# Antibody Fv designs against a bacterial ABC transport system ATP-binding protein

Target: MARALVKAPQIILADEPTAALDHNTSIEVLRVIEKIVKKGATMIMVTHNEEIARMADRIVRIKDGVVFSIKENEHPSLADELEW

Starting Fv, numbered sequentially along each chain: VH: QVQLPESGPRLVKPSETLSLTCSVSGESITNRYYAWTWIRQHPGKGLEWIGNIFSIGFTVYSPSLKTRLTISIDTSKNQFYLRLNSATAADTAVYYCARMPFVRVGVPLILTAIDVWGQGTTVTVSS VL: DIVMTQSPLSLPVTPGEPASISCRSSQSLVNFFGNNILDWYLQKPGQSPQLLIYLASKRFSGVPDRFSGSGSGTYFTLKISRVEAEDVGVYYCMQSNEMPPTFGQGTKVEIK

Folding the sequences together gives this model.
């Protein structure tokens, strides 16, 4: 499970935001999230989708309830750059 | 019922480190729908937010305290901690641990409000 | 930082009568979703603060319906329709629309 973190001021949680959505609707949701973060919100996202995790500044991987890795992402992907 | 008792020394000498523990009971500190929060109340004054920690270890600090401040979490003990280095008389306050929920307002949830507060512990920094 | 200014700072009340407290913010508290990110707290004498209202107007669980919140943008009001003796204490507004969260200076409500 990967979580994405971005800068403050407001802190927002997106819990599996594209679950049960088709591809086009998922892209629209991710674009909205991108817009919110661009305005300065800090987004914590919980996702099982490794492609979506590429949008994050920081990826935290959890296994059996325990953090097992943290990776900083210097080049986060845009919603339109994802391949899924 | 969720409870958040604070503990730690009530008297701190200037230049020393102020250290507090919050022991969370009634729920797991790993619940992803909450942030764990420190707040202080200065004598005869209002409230000041100190910072948040999430179970994944992510922290957000008050800009005015950031250079002296560490908040940490121990999920195995269900506790989170406050360390404030180089204490001064201005750090004399009642310290609260608290819980901030993520509140649903649509697709995402927003971290807002403080729905559970500890009883508070007075820390005096004697100059 | 967003400055939160409460008025009045002291509010003597008579039980059974209404009371009103205002809170002004130096910036709009409306977030991207159109919500007003403003809370109200009561700190009764000798107690920790307790949440009354969140999102400007939503009453927290267990809070009596004589408490109501309203307002939008930069001006917010907490109203007590019929003050009871147990309502005394210091009332605080808080914003968390922008980090750091900031509180108003408090309004002390007391029986006259």

All structures and binding outcomes here are computed predictions, and none comes from an experiment.

## 1. Heavy F58G/V60F, light N97L/M99Q

In CDR-H2, heavy Phe58 rests on target Thr42 and heavy Val60 on target Ile11. In CDR-L3, light Asn97 hydrogen-bonds to target Gln10, and light Met99 covers target Ala8, Pro9 and Ile11. Predicted call: the swaps reduce binding. No reliable pose emerges, though losing the Phe58 ring is a plausible cost. The starting Fv remains the reference.

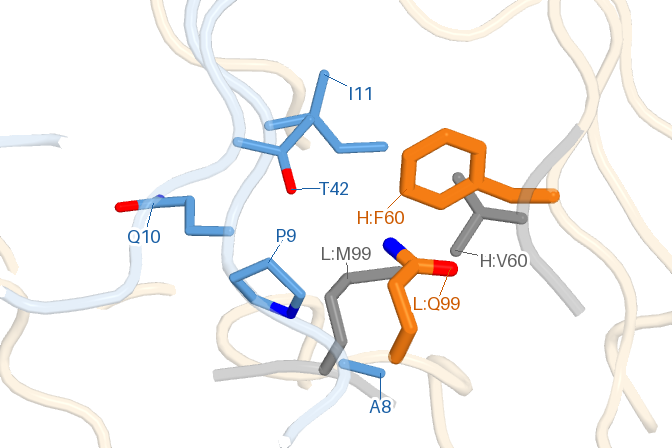
Light M99Q and heavy V60F near target Ala8 to Ile11 and Thr42, with old side chains gray, new ones orange and target residues blue. Throughout, dashed lines are the polar contacts of just the one model drawn; some don't hold up in repeat predictions, and the text doesn't count them.

## 2. Heavy P108L

Heavy Pro108, in CDR-H3, touches target Ile12. The sequence containing P108L is predicted to bind more tightly. Leucine keeps that contact and adds target Ala14 and Ile33, probably filling a hydrophobic space between strand and helix that proline cannot reach. This becomes the reference.

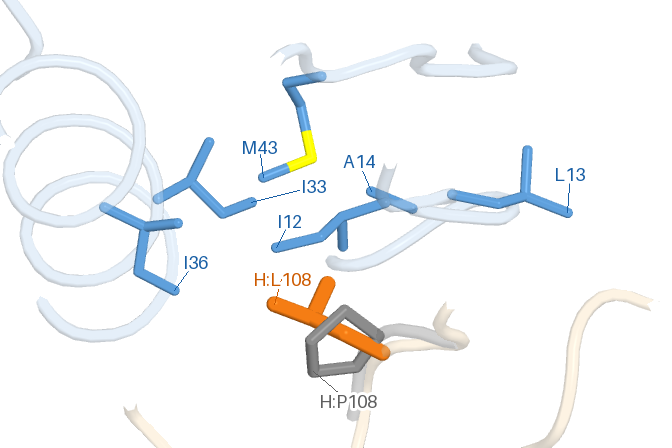
Heavy P108L among target Ile12, Ala14 and Ile33.

## 3. Heavy I56W/L108Y

Heavy Ile56, in CDR-H2, leans on target Val60, while heavy Leu108 sits against target Ile12, Ala14 and Ile33. In the model, the pair strongly disfavors complex formation. The Fv cannot be placed with confidence. Either larger ring could crowd its site.

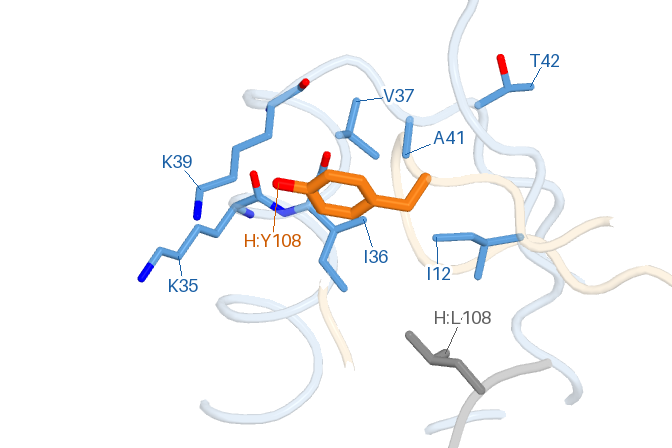
Heavy L108Y laid onto the reference pose, near target Ile12, Ile36 and Val37.

## 4. Heavy F102V, light M99V

Heavy Phe102, in CDR-H3, spans target Ile11, Ile12 and Leu13; light Met99 touches target Ile11. Comment on the prediction: these swaps seem to hurt binding badly. Heavy Val102 reaches only Leu13, which heavy Tyr33 no longer contacts. Light Val99 trades Ile11 for packing and a backbone hydrogen bond with target Ala8. Thinner coverage of the hydrophobic strand probably outweighs the gains.

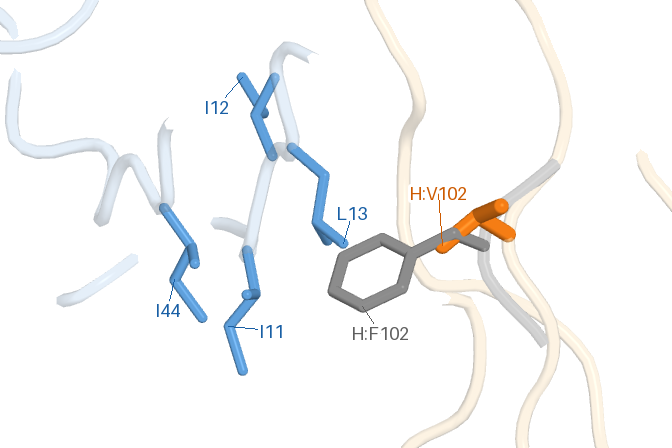
Heavy F102V beside target Ile11, Ile12 and Leu13.

## 5. Heavy L109S, light F32Y

Heavy Leu109, in CDR-H3, meets target Leu13 through both side-chain packing and a backbone hydrogen bond. Light Phe32, in CDR-L1, lies on target Ile36 and Lys39. Status: predicted affinity roughly retained, reference unchanged. Tyrosine keeps both contacts. Serine loses the packing but preserves the bond, suggesting that the backbone does much of the work here.

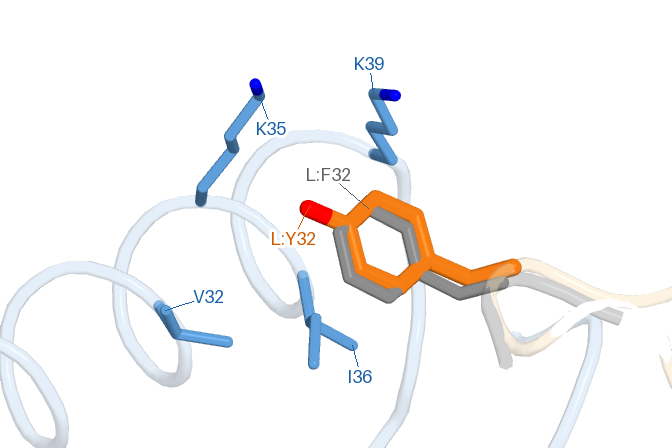
Light F32Y beside target Ile36 and Lys39.

## 6. Heavy F102Y

This swap adds a hydroxyl to the ring covering target Ile11, Ile12 and Leu13. Predicted call: it sharply reduces binding. No dependable pose remains. The site probably needs a close, nonpolar fit, which valine would underfill and tyrosine's hydroxyl would disrupt.

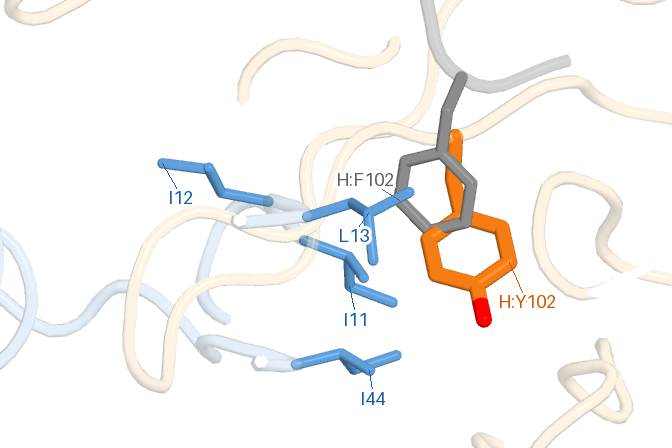
Heavy F102Y laid onto the reference pose, near target Ile11, Leu13 and Ile44.

## 7. Heavy V60F

Heavy Val60 only grazes target Ile11 in the reference. The sequence containing V60F is predicted to bind about as tightly, and is not kept. The ring packs against target Ile11 and Thr42 without evident benefit, so it is an unlikely sole cause of design 1's loss.

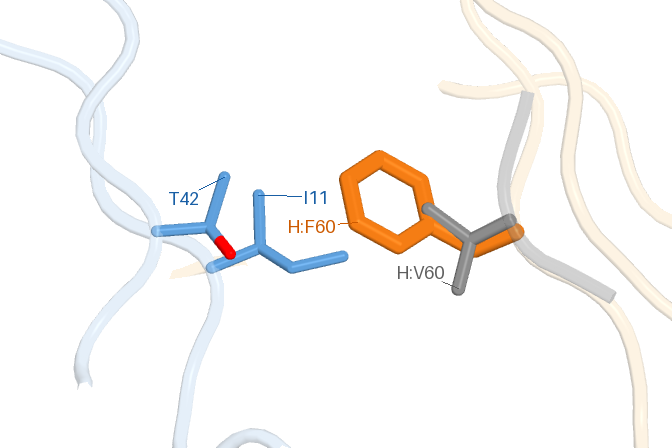
Heavy V60F beside target Ile11 and Thr42.

## 8. Heavy F102L/L108Y, light N97H/M99W

Heavy Phe102 and Leu108 together cover target Ile11 to Ala14 and Ile33. Light Asn97 brushes target Gln10, and light Met99 rests on target Ile11. The combination is predicted to strongly disfavor complex formation. With no trustworthy pose, blame is uncertain, but both heavy positions also feature in earlier large losses.

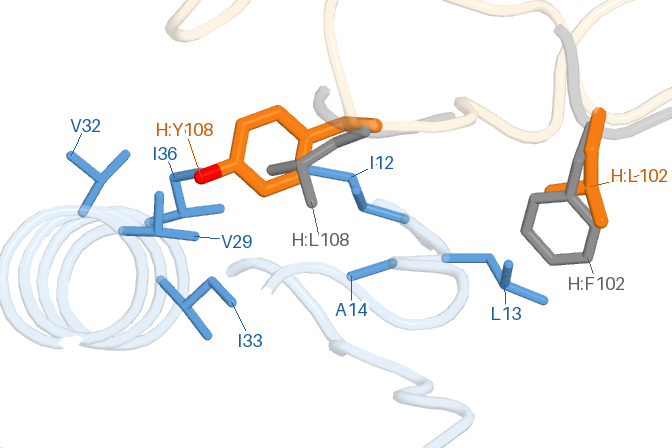
Heavy L108Y and F102L near target Ile12, Leu13, Ala14 and Ile33.

## 9. Heavy R32Y, light F32Y

Heavy Arg32, in CDR-H1, forms a salt bridge with target Asp15 and touches target Val46. Light Phe32 contacts target Ile36 and Lys39. Comment on the prediction: the pair seems to matter little, so the reference stands. Heavy Tyr32 hydrogen-bonds to Asp15 and packs on it, Val46 and target Leu13, while heavy Tyr33 loses its Asp15 packing. The light contacts persist. A neutral donor can apparently replace the charge.

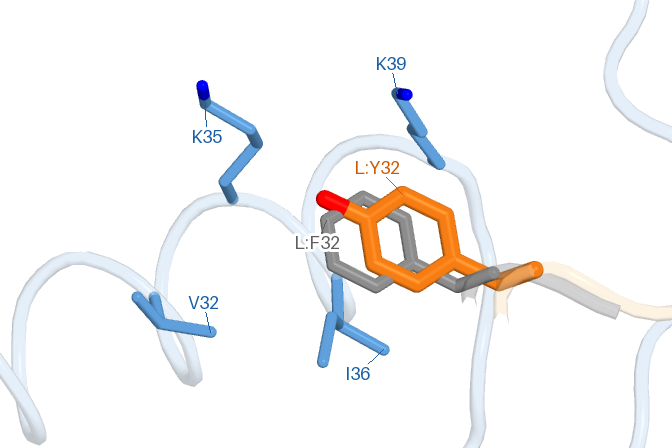
Light F32Y near target Lys35, Ile36 and Lys39.

## 10. Light N97W/E98Y

Light Asn97 skims target Gln10, and its neighbor Glu98 lies against target Lys7 and Ala8. Status: predicted affinity about level with the reference, which stays. Tryptophan packs on Gln10, while tyrosine keeps only Ala8. This target loop seems to accept bulk without rewarding it.

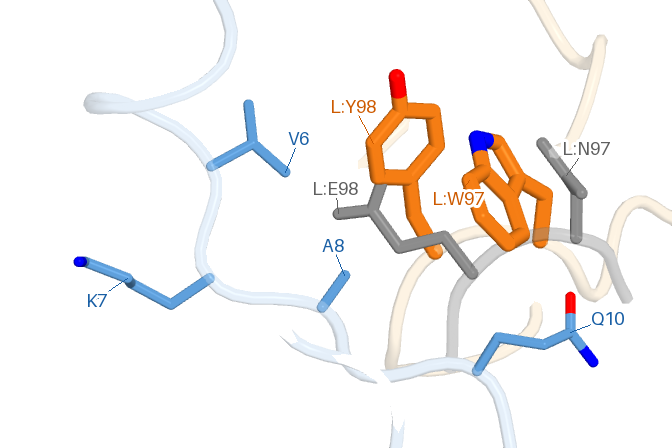
Light E98Y and N97W beside target Lys7, Ala8 and Gln10.

## 11. Heavy R32G/F102L, light F32L/E98K

Heavy Arg32 pairs with target Asp15, and heavy Phe102 covers target Ile11 to Leu13. Light Phe32 touches target Ile36 and Lys39, and light Glu98 touches target Lys7 and Ala8. Predicted call: the swaps greatly reduce binding. The model finds no convincing pose. Removing the salt bridge and the central ring could each contribute.

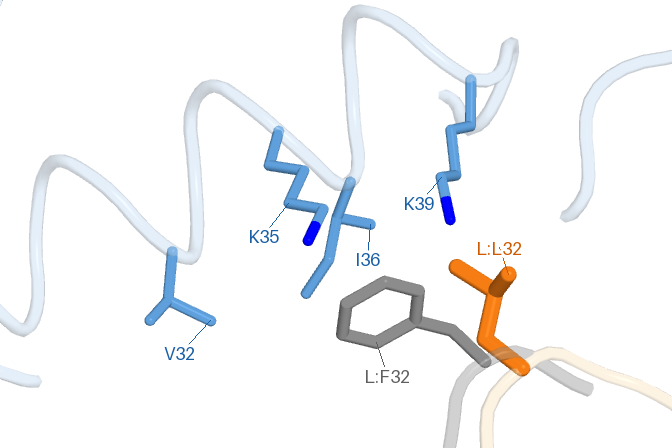
Light F32L near target Ile36 and Lys39.

## 12. Heavy L109F, light N31D

Heavy Leu109 packs and backbone-bonds with target Leu13; light Asn31, in CDR-L1, rests on target Gln10. The sequence containing both swaps is predicted to bind more tightly. Phenylalanine preserves both Leu13 interactions, and aspartate adds a hydrogen bond to Gln10. The broader ring or the stronger acceptor could be responsible. Both enter the reference.

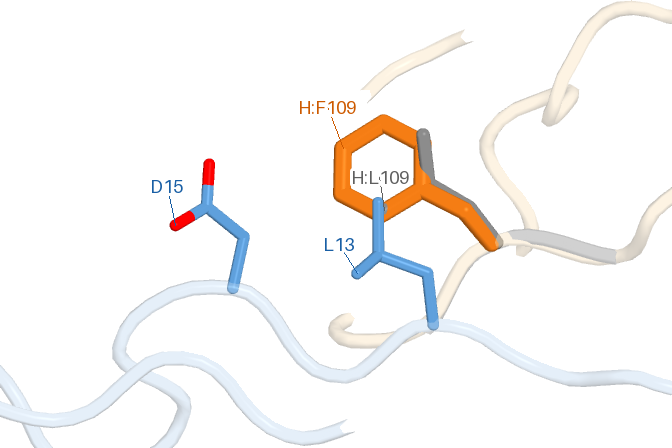
Heavy L109F beside target Leu13 and Asp15.

## 13. Heavy R32A/Y33E/I56V, light D31Y

Heavy Arg32 and Tyr33 both bond to target Asp15, heavy Ile56 grazes target Val60, Ile62 and Val67, and light Asp31 hydrogen-bonds to target Gln10. In the model, these swaps strongly disfavor complex formation. No pose is credible. Asp15 loses both partners and may face a repelling glutamate, one possible cause among several.

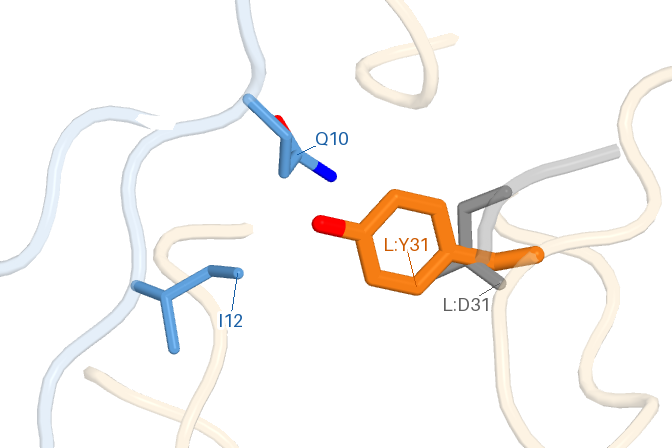
Light D31Y near target Gln10 and Ile12.

## 14. Heavy F54L/F58L, light F32I/E98Q

In CDR-H2, heavy Phe54 covers target Ile11 and Ile44, and heavy Phe58 meets target Thr42. Light Phe32 contacts target Ile36 and Lys39, while light Glu98 brushes target Ala8 and Pro9. Comment on the prediction: the set seems hardly to matter, and the reference stands. Both leucines and the glutamine make only glancing contact, and isoleucine keeps just Ile36. The contacts do not explain why this costs so little.

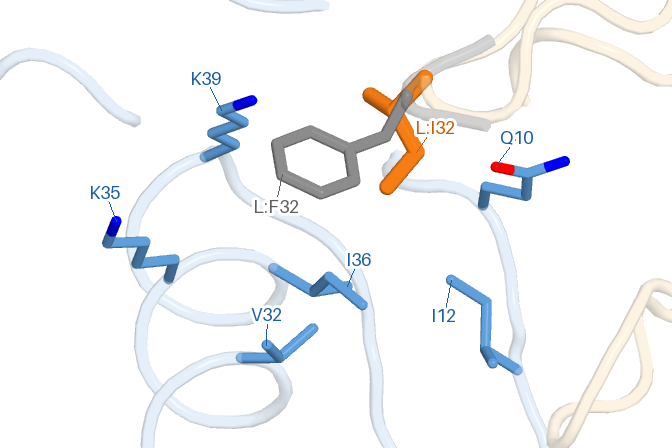
Light F32I near target Ile36 and Lys39.

## 15. Heavy F54W, light F32I/N97L/M99Q

Heavy Phe54 sits on target Ile11 and Ile44, and light Phe32 on target Ile36 and Lys39. Light Asn97 and Met99 only skim target Pro9 to Ile11. Status: predicted affinity improved over the reference.

Tryptophan keeps both contacts, isoleucine keeps Ile36, and leucine packs on target Gln10. Glutamine packs on target Ala8 and Ile11 and makes a backbone hydrogen bond with Ala8. Heavy Phe58 also reaches Ile44. Closer seating of CDR-L3 may help, but no swap is isolated, and N97L/M99Q also appears in design 1's loss. All four join the reference.

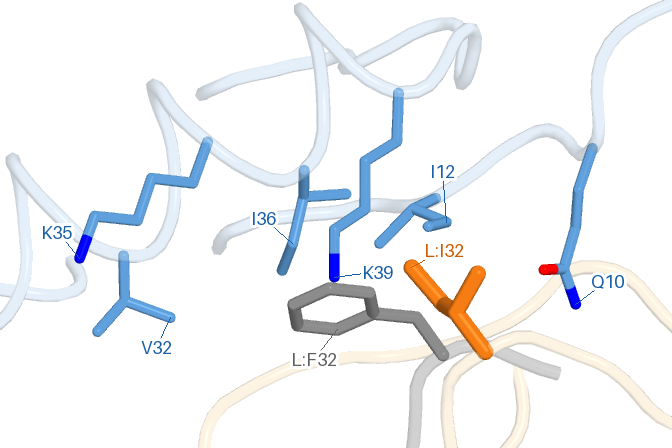
Light F32I with target Ile12, Ile36 and Lys39.

## 16. Heavy T30D/I56V/L108M/I110Y

Heavy Thr30 grazes target Gly65, and heavy Ile110 grazes target Gln10 to Ile12. Heavy Ile56 touches target Val60, and heavy Leu108 meets target Ile12, Ala14 and Ile33. Predicted call: the swaps sharply reduce binding. Aspartate still grazes Gly65, valine shifts to target Ile62, methionine keeps leucine's partners, and tyrosine packs on Ile12. Light Gln99 loses its packing on target Ala8. These modest shifts leave so large a drop unexplained.

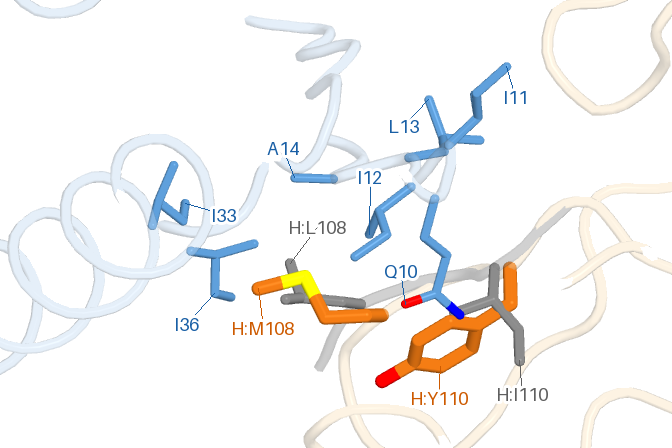
Heavy L108M and I110Y near target Ile12, Ala14 and Ile33.

## What the predictions favor

Design 15 is the best overall, carrying heavy F54W/P108L/L109F and light N31D/F32I/N97L/M99Q. Its modelled interface is confident, and its predicted binding is far better than the starting Fv's.

Final Fv: VH: QVQLPESGPRLVKPSETLSLTCSVSGESITNRYYAWTWIRQHPGKGLEWIGNIWSIGFTVYSPSLKTRLTISIDTSKNQFYLRLNSATAADTAVYYCARMPFVRVGVLFILTAIDVWGQGTTVTVSS VL: DIVMTQSPLSLPVTPGEPASISCRSSQSLVDIFGNNILDWYLQKPGQSPQLLIYLASKRFSGVPDRFSGSGSGTYFTLKISRVEAEDVGVYYCMQSLEQPPTFGQGTKVEIK

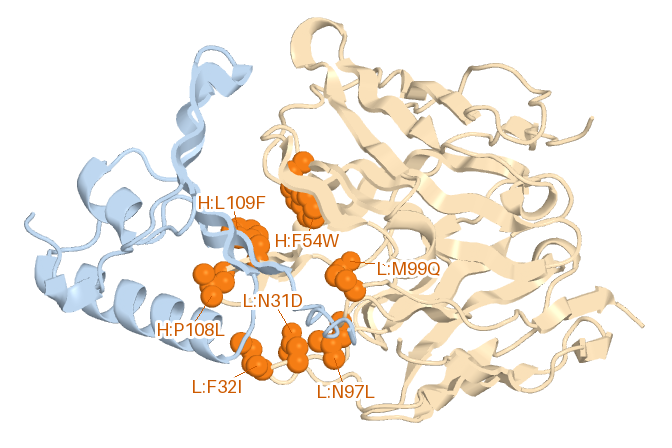
The final complex, with target pale blue, Fv pale orange and changed side chains as orange spheres.

The predictions favor an antibody that pairs with the target's Ile11 to Asp15 strand and covers its hydrophobic side chains. Heavy positions 109 and 111 supply backbone hydrogen bonds, heavy 102 needs phenylalanine among the residues tried, and heavy 108 favors leucine reaching toward target Ile33.

Around this core, the best design uses aromatics at heavy 54 and 58 over target Ile44, and hydrophobes at light 32 and 33 against target Ile36, though heavy 54 and 58 and light 32 tolerate smaller nonpolar groups. Hydrogen-bond donors at heavy 32 and 33 suit target Asp15, and an acceptor at light 31 suits target Gln10. Light Leu97 and Gln99 seat against the target's Ala8 to Gln10 loop.

The clearest thing to avoid is a hydroxyl on heavy Phe102. Shrinking that residue, putting tyrosine at heavy 108 and stripping target Asp15 of its partners also look unfavorable, though these appear only in combined swaps.